Substitutions in a minibinder against a phage tail assembly protein

The target is a phage tail assembly protein from Coprobacillaceae.

Target sequence: MVEKAKRKPFIIWKIGEEEYKLKLTTGEISRLEQMYGGSLINLLNTETGMTPLCTMLDITHGGLQKFNSNIDRSDVNDMFDRYIDEGGSQTEFLSDVLIPLFQVSGFFSGALETKMEKEMAEAKKNL

Starting binder sequence: QKRRERRRIRKRALIYLLAAERLERYLAQNDPGNIGGDDRQALRQIIRIFRTIARRELARLRQ

A model of the two together, with the target as the first chain:
Amino acid sequence: MVEKAKRKPFIIWKIGEEEYKLKLTTGEISRLEQMYGGSLINLLNTETGMTPLCTMLDITHGGLQKFNSNIDRSDVNDMFDRYIDEGGSQTEFLSDVLIPLFQVSGFFSGALETKMEKEMAEAKKNL
Amino acid sequence: QKRRERRRIRKRALIYLLAAERLERYLAQNDPGNIGGDDRQALRQIIRIFRTIARRELARLRQ
Repeated sequence: MVEKAKRKPFIIWKIGEEEYKLKLTTGEISRLEQMYGGSLINLLNTETGMTPLCTMLDITHGGLQKFNSNIDRSDVNDMFDRYIDEGGSQTEFLSDVLIPLFQVSGFFSGALETKMEKEMAEAKKNL
Repeated sequence: QKRRERRRIRKRALIYLLAAERLERYLAQNDPGNIGGDDRQALRQIIRIFRTIARRELARLRQ
């Protein structure tokens, strides 16, 4: 029990000076998987590269619901527009927001999460 | 200054390329029996995403 990896309770999406907590609950994961007809983890793996923006924002909307149930899907479009206006990018969103969202939402085993953190830290250290 | 931004872009790209390479070595070193199928699939997705991120960052330098 004590040796079990602990996950962060949420991640933060910063849009300018605003911060939004994100975590996918089981209910939101189930809803999104019904919508797409498959496992959400497979949606991150496209044959052409990056997941389509619409898919990224559907997942983000789901991740917002636990802490921001008043935010609807169209609001997320406006939020993303502001994120871009503040200097964000789709590539940075994927790496800084979506991958961490999947990590805190239980898509990866604790062992894999530990390994990912270690390898990112080692990569940064070499630069 | 534009020079500082290009260094930042290059550094981000290199970080993701190195992380992807290290994770790929981890995947290659671990026999399929040592890494669960879900973890292998997730790891492959992450490696692909990291390389895509790096590729797009490097493309910004060519513009």

Nothing here is measured experimentally; all structures and binding effects are computational predictions.

Mutant 1. Versus the starting design, Ala42Phe is probably the weaker binder. The binder's Ala42, on its second helix, rests against target Phe108. With phenylalanine there, the complex cannot be modelled reliably, so the new contacts are unknown. A ring may be too bulky for a spot that a methyl group fits. The starting sequence remains the working design.

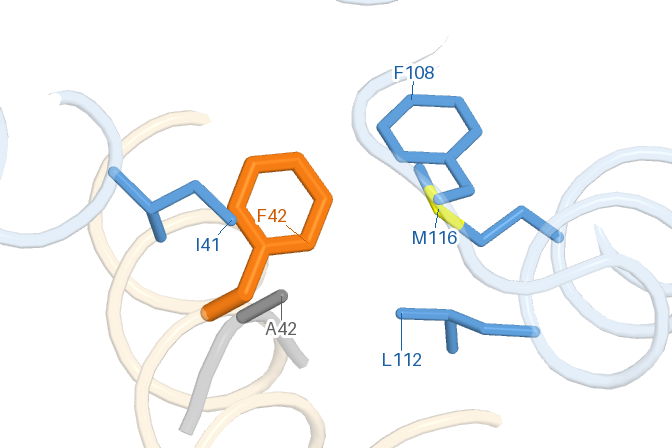
Ala42Phe near target Ile41, Phe108, Leu112 and Met116, with the old side chain gray, the new one orange and target residues blue. Each close-up shows one of several predicted models, with close polar atoms joined by dashes; the text follows the consensus of the predictions, so the two can differ.

Mutant 2. Checked Ile49Trp in silico; it looks like a wash. Ile49, on the second helix, sits against target Leu44, Leu94 and Ile99. Tryptophan gives up Leu94 but reaches target Ile41, Asn45, Phe102 and Phe108. Meanwhile binder Ile46 gains target Leu112, and binder Phe50 and Thr52 lose target Ile99 and Met50, respectively. This greasy patch seems to accept a larger group, with gains and losses cancelling. Ile49 stays.

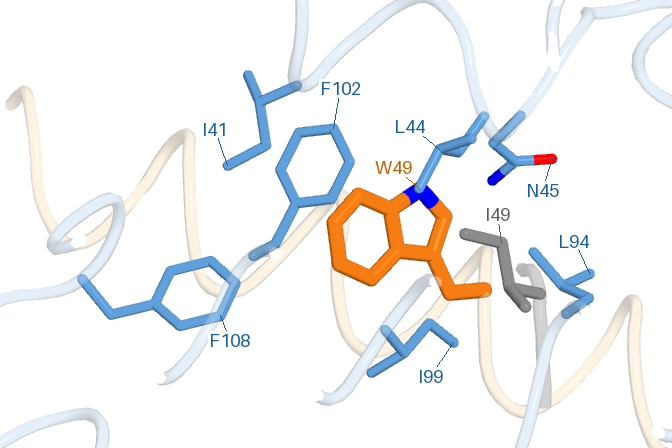
Ile49Trp among target Ile41, Leu44, Asn45, Leu94, Ile99, Phe102 and Phe108.

Mutant 3. Predicted binding by Gln41Glu resembles that of the working design. The binder's Gln41, on the second helix, hydrogen-bonds to target Asn42, whereas glutamate finds no lasting partner. That bond apparently contributes little in this design. The substitution is not kept.

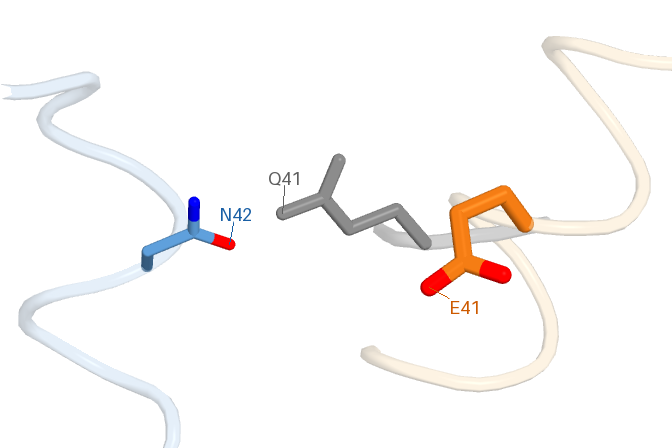
Gln41Glu beside target Asn42.

Mutant 4. After Tyr26Trp, computed binding of the target remains comparable. Tyr26, on the binder's first helix, lies against target Lys115. The larger indole keeps that contact and extends to target Leu112. Either ring can cover the hydrocarbon stretch of a lysine, and the added surface seems to bring little. Tyr26 stays.

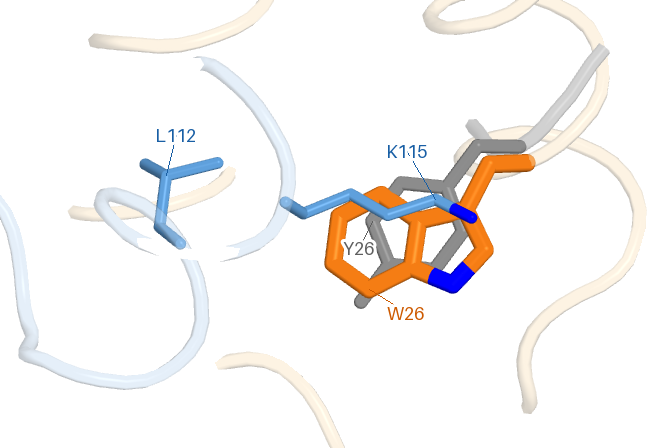
Tyr26Trp with target Leu112 and Lys115.

Mutant 5. Versus the working design, Ala42Gly/Ile46Arg is probably a far weaker binder. Both binder residues touch target Phe108, and Ile46 also meets target Met116. The mutant has no trustworthy docked arrangement. Glycine removes a methyl group and tends to loosen a helix, while arginine brings charge into a nonpolar patch. Either could be responsible, and both are dropped.

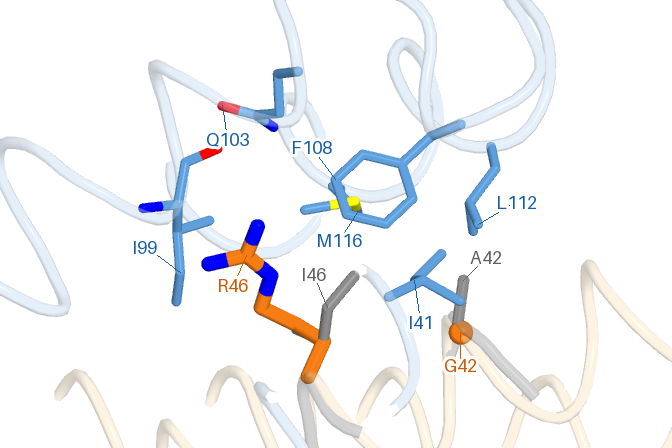
Ala42Gly/Ile46Arg laid onto the earlier design's pose, near target Ile41, Ile99, Phe108, Leu112 and Met116.

Mutant 6. Checked Leu23Met/Phe50Val in silico; it looks like a downgrade. Leu23, on the first helix, leans on target Glu119, and Phe50, on the second, touches target Ile99 and Met120. The mutant's placement is uncertain. Valine may leave a gap where the ring was, and methionine is more flexible than leucine, but their effects cannot be separated. Neither is kept.

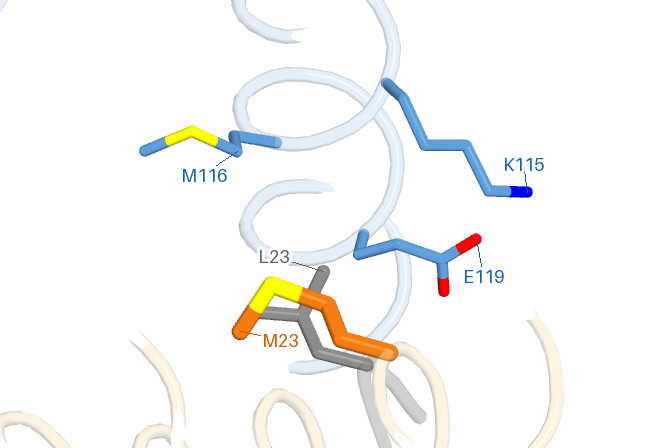
The Leu23Met substitution near target Lys115, Met116 and Glu119.

Mutant 7. Modelled binding by Arg48Gln resembles that of the working design. Arg48, on the second helix, touches target Asn45 and hydrogen-bonds to the backbone of Thr46 in the same target loop. Glutamine retains only the Asn45 contact, and binder Phe50 loses target Ile99. The charge and backbone bond therefore seem dispensable at this stage. Arg48 stays.

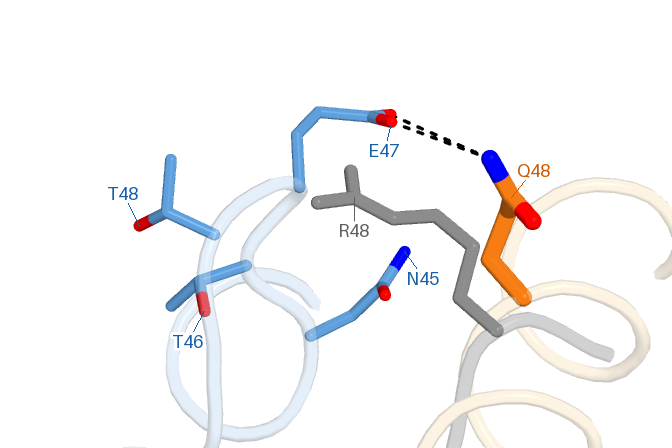
Arg48Gln beside target Asn45, Thr46, Glu47 and Thr48.

Mutant 8. After Leu23Ser, predicted binding of the target deteriorates. Leucine lies against target Glu119, while the serine mutant cannot be positioned with confidence. Serine is small, polar and less inclined to form a helix, so it may weaken both the packing and the first helix itself. This lone substitution shows that the position matters, and Leu23 is retained.

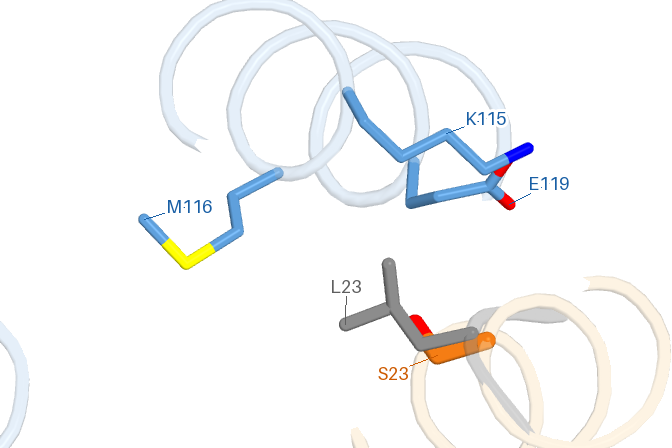
Leu23Ser near target Lys115, Met116 and Glu119.

Mutant 9. Versus the working design, Arg48Lys/Ile49Arg is probably a much weaker binder. No dependable complex emerges to replace the contacts of Arg48 with the target loop, or of Ile49 with target Leu44, Leu94 and Ile99. Since position 48 tolerates glutamine, the likelier cause is a charge among the nonpolar neighbours of position 49, though this pair does not isolate it. Both are dropped.

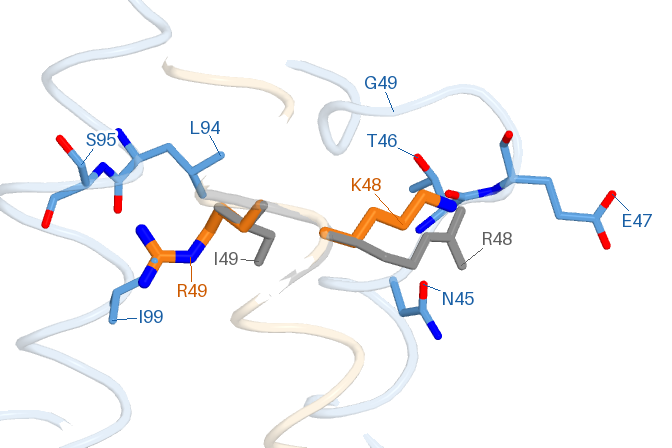
Arg48Lys/Ile49Arg laid onto the earlier design's pose, near target Asn45, Thr46, Glu47, Leu94 and Ile99.

Mutant 10. Checked Arg12His/Asp39Trp in silico; it looks like a step down. On the first helix, Arg12 forms a salt bridge with target Glu92 and a hydrogen bond to Ser95. On the second, Asp39 hydrogen-bonds to target Ser109 and touches Leu112. How the mutant sits is unresolved. Histidine is shorter than arginine and mostly neutral, and tryptophan cannot accept hydrogen bonds as aspartate does, so either polar anchor could be lost. Neither substitution is kept.

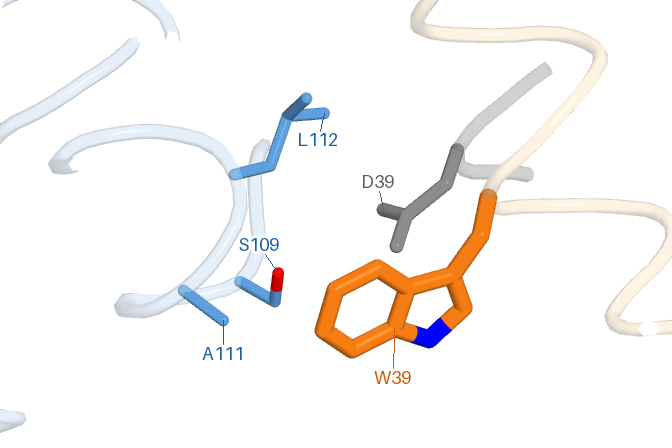
The Asp39Trp substitution near target Ser109, Ala111 and Leu112.

Mutant 11. Predicted binding by Gln45Tyr/Ile53Leu is close to that of the working design. Gln45, on the second helix, only grazes target Ile41, Asn42 and Asn45. Tyrosine settles against these and Leu44, and hydrogen-bonds to Asn42. Further along that helix, Leu53 keeps target Thr91 but trades Ser95 for Met50. Binder Arg48 gains target Glu47, while binder Phe50 and Thr52 lose target Ile99 and Met50. The substitutions may each be neutral or may offset one another. Neither is carried forward.

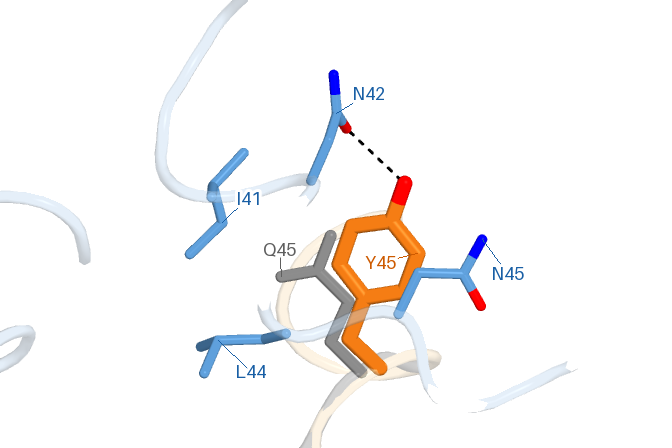
The Gln45Tyr substitution among target Ile41, Asn42, Leu44 and Asn45.

Mutant 12. After Ile53His, computed binding of the target declines. Ile53 fits against target Thr91 and Ser95, and the histidine mutant yields no convincing pose. Although both target residues carry hydroxyls, the spot seems to suit an aliphatic side chain better than a polar ring, consistent with leucine being tolerated in mutant 11. Ile53 stays.

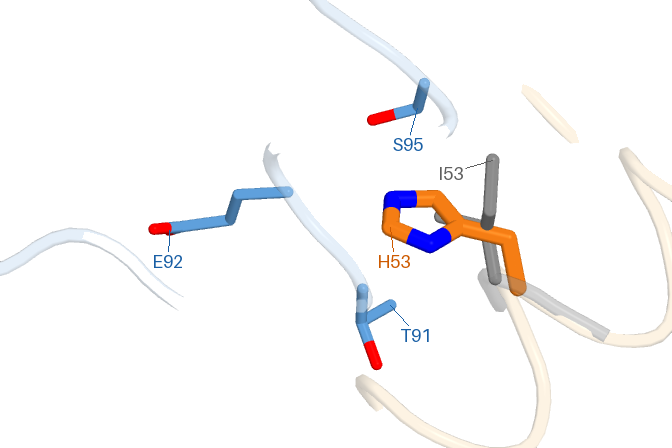
Ile53His near target Thr91, Glu92 and Ser95.

Mutant 13. Versus the working design, Gln45Ile is probably the stronger binder. Where glutamine makes only glancing contact, isoleucine rests on target Leu44 and Asn45. Binder Arg48 now touches target Gly49, binder Thr52 hydrogen-bonds to the backbone of target Thr48, and binder Arg56 lies against target Thr91. Binder Phe50 and Thr52 lose target Ile99 and Met50. A compact, branched side chain may seat the second helix better along the target loop. This becomes the working design.

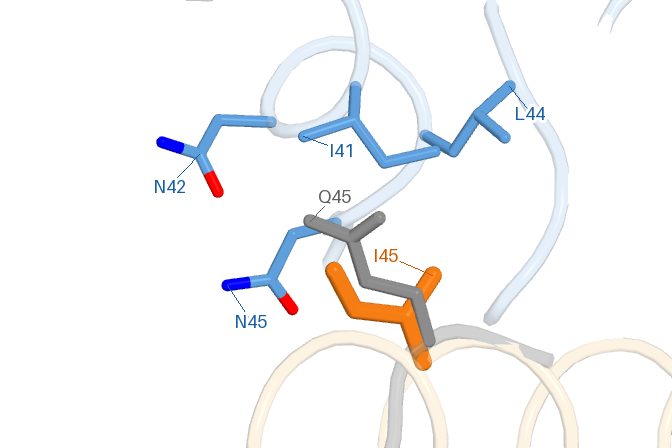
Gln45Ile among target Ile41, Asn42, Leu44 and Asn45.

Mutant 14. Checked Arg22Tyr/Arg48Phe in silico; it looks like a large downgrade. Arg22, on the first helix, touches target Glu119 and Glu122 and forms a salt bridge with Glu119. Tyrosine adds target Ala123 and a hydrogen bond to Asn126, but forfeits the bridge. Phe48 only brushes the loop where arginine hydrogen-bonds to target Asn45 and the Thr46 backbone. Binder Thr52 also loses its hold on that loop, and binder Ile46 loses target Ile99. The missing polar interactions plausibly explain the drop, though neither substitution is isolated. Both are rejected.

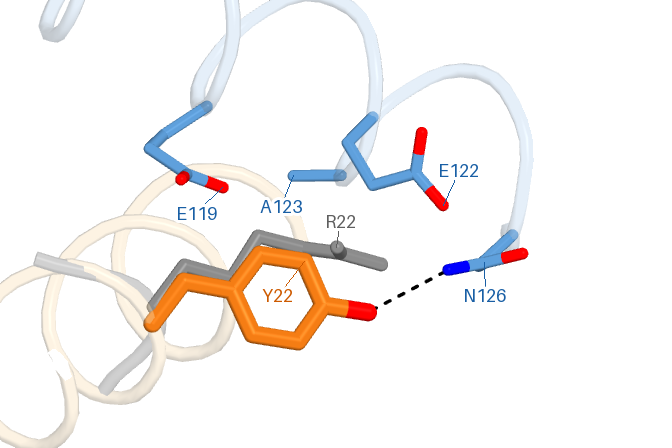
The Arg22Tyr substitution beside target Glu119, Glu122, Ala123 and Asn126.

Mutant 15. Predicted binding by Leu14Ile/Gln41His surpasses that of the working design. On the first helix, Ile14 touches target Leu127 just as leucine does. Binder Gln41 by now hardly reaches target Asn42, whereas histidine hydrogen-bonds to it. Binder Arg8 also gains a salt bridge with target Glu92. These bonds may help, but losing the Asn42 bond in mutant 3 made little difference, and neither substitution can be credited alone. Both enter the working design.

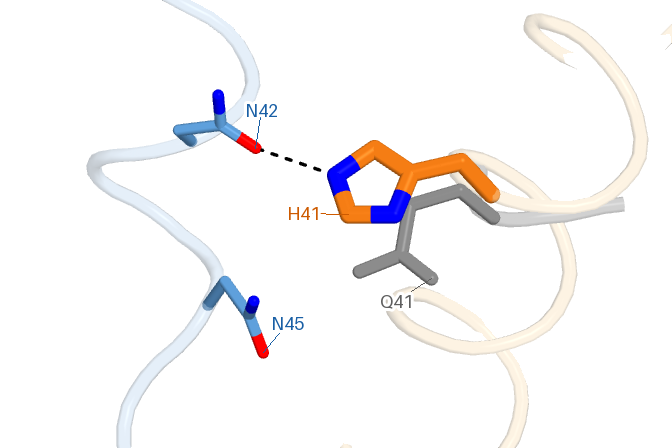
The Gln41His substitution beside target Asn42 and Asn45.

Mutant 16. After Leu18His/Ile35Leu, modelled binding of the target improves. Histidine, on the first helix, touches target Ala123 as leucine does. Position 35, in the binder's connecting loop, has no persistent target contact with either side chain. The contacts do not explain the gain. Both substitutions are carried forward.

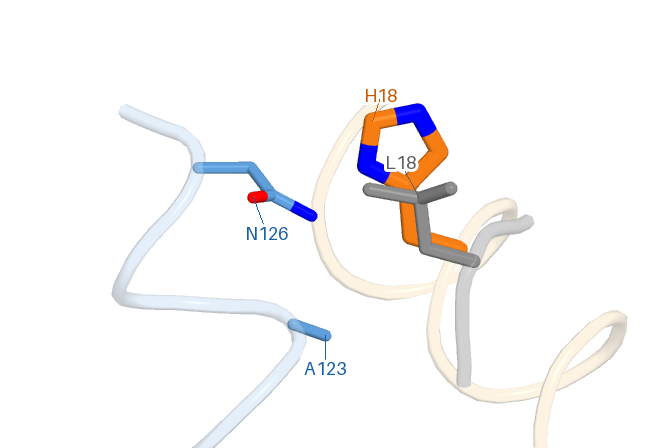
The Leu18His substitution near target Ala123 and Asn126.

Mutant 17. Versus the working design, Ile45Met is probably the weaker binder. Isoleucine now touches target Ile41, Leu44 and Asn45; methionine meets Asn42 and Asn45, abandoning the hydrophobic partners. Binder Arg48 shifts onto target Thr46 and Glu47, losing its hydrogen bonds to the loop and its Gly49 contact, while binder Tyr16 gains a hydrogen bond to target Ser95. The flexible, unbranched chain seems to seat this region less well. Ile45 stays.

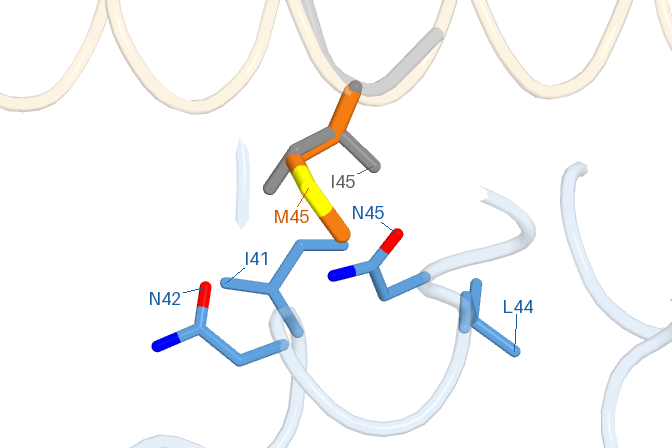
Ile45Met among target Ile41, Asn42, Leu44 and Asn45.

Mutant 18. Checked Ile14Phe/Ile45Leu in silico; it looks like a steep downgrade. Phe14 still touches target Leu127, and Leu45 keeps target Ile41 and Asn45 but misses Leu44. Binder Arg48 and Thr52 lose their backbone bonds to target Thr46 and Thr48, and Arg48 moves from Gly49 to Glu47. New hydrogen bonds, from binder Thr52 to target Thr46 and binder Tyr16 to target Ser95, evidently do not compensate. The echo of mutant 17 suggests that shape at position 45 matters, although Phe14 may share the responsibility. Neither is kept.

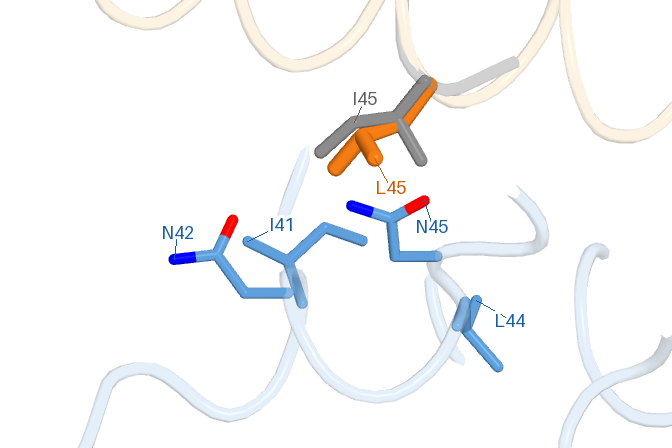
The Ile45Leu substitution among target Ile41, Asn42, Leu44 and Asn45.

Mutant 19. Computed binding by His18Arg surpasses that of the working design. Histidine touches only target Ala123. Arginine keeps that contact, reaches Leu127 and hydrogen-bonds to the backbone of Ala123 and Lys125, while binder Lys11 loses target Leu127. Its long chain and guanidinium group probably suit the exposed carbonyls at the end of the target's last helix. Arg18 is kept.

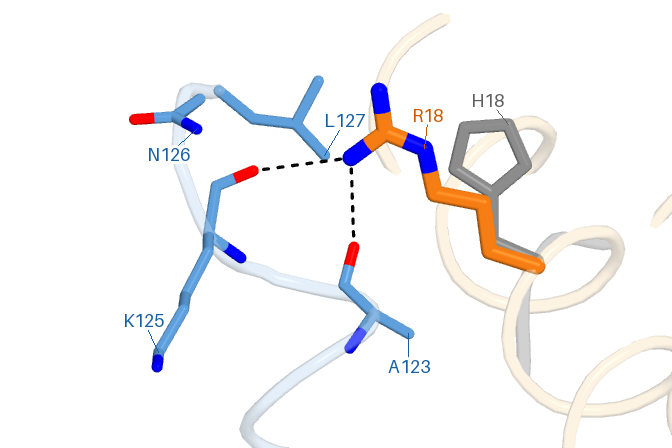
His18Arg with target Ala123, Lys125, Asn126 and Leu127.

The best design overall is mutant 19, which differs from the start by Leu14Ile/Leu18Arg/Ile35Leu/Gln41His/Gln45Ile. It is predicted to bind far better than the starting design, and its interface is modelled with confidence.

Final binder sequence: QKRRERRRIRKRAIIYLRAAERLERYLAQNDPGNLGGDDRHALRIIIRIFRTIARRELARLRQ

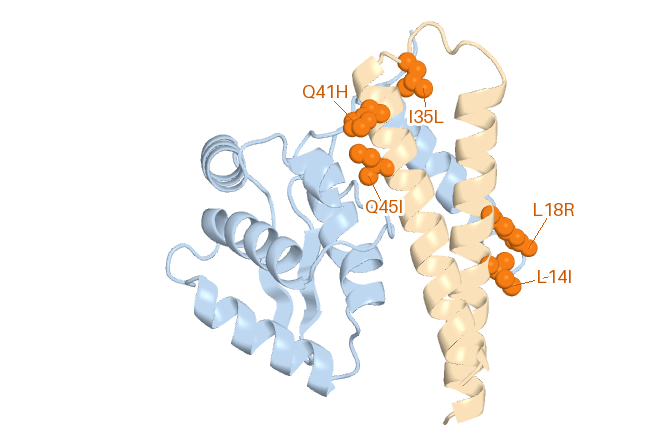
The final complex, with the target pale blue, the binder pale orange and the side chains that differ from the start shown as orange spheres.

Against this target, the predictions favor a nonpolar face on the binder's second helix: a small Ala42 against target Phe108, Ile46 against Ile99, Phe108 and Met116, Ile49 against Leu44, Leu94 and Ile99, Phe50 against Met120, and an aliphatic residue at 53 against Thr91. At binder position 45 they favor isoleucine, which meets target Ile41 and Leu44; nonpolar character alone is not enough. On the first helix they favor Leu23 against target Met116 and Glu119, and accept either tyrosine or tryptophan at 26.

Around this core, the best supported polar choice is binder Arg18 at the end of the target's last helix. The favored design also has Arg22 paired with target Glu119, Arg12 with Ser95 and Asp96, Asp39 with Ser109, and His41 with Asn42, though their individual worth is less certain. Binder Arg48 and Thr52 hydrogen-bond to the target's loop backbone, with glutamine tolerated at 48 in the starting design.

The predictions argue against phenylalanine at binder position 42, serine at 23, methionine at 45 and histidine at 53. On the evidence of paired substitutions only, they also discourage charge at 46 or 49, a small residue at 50, leucine at 45, and aromatic replacements for the polar anchors. Larger rings that merely add contacts, as at 26 and 49, bring no predicted gain.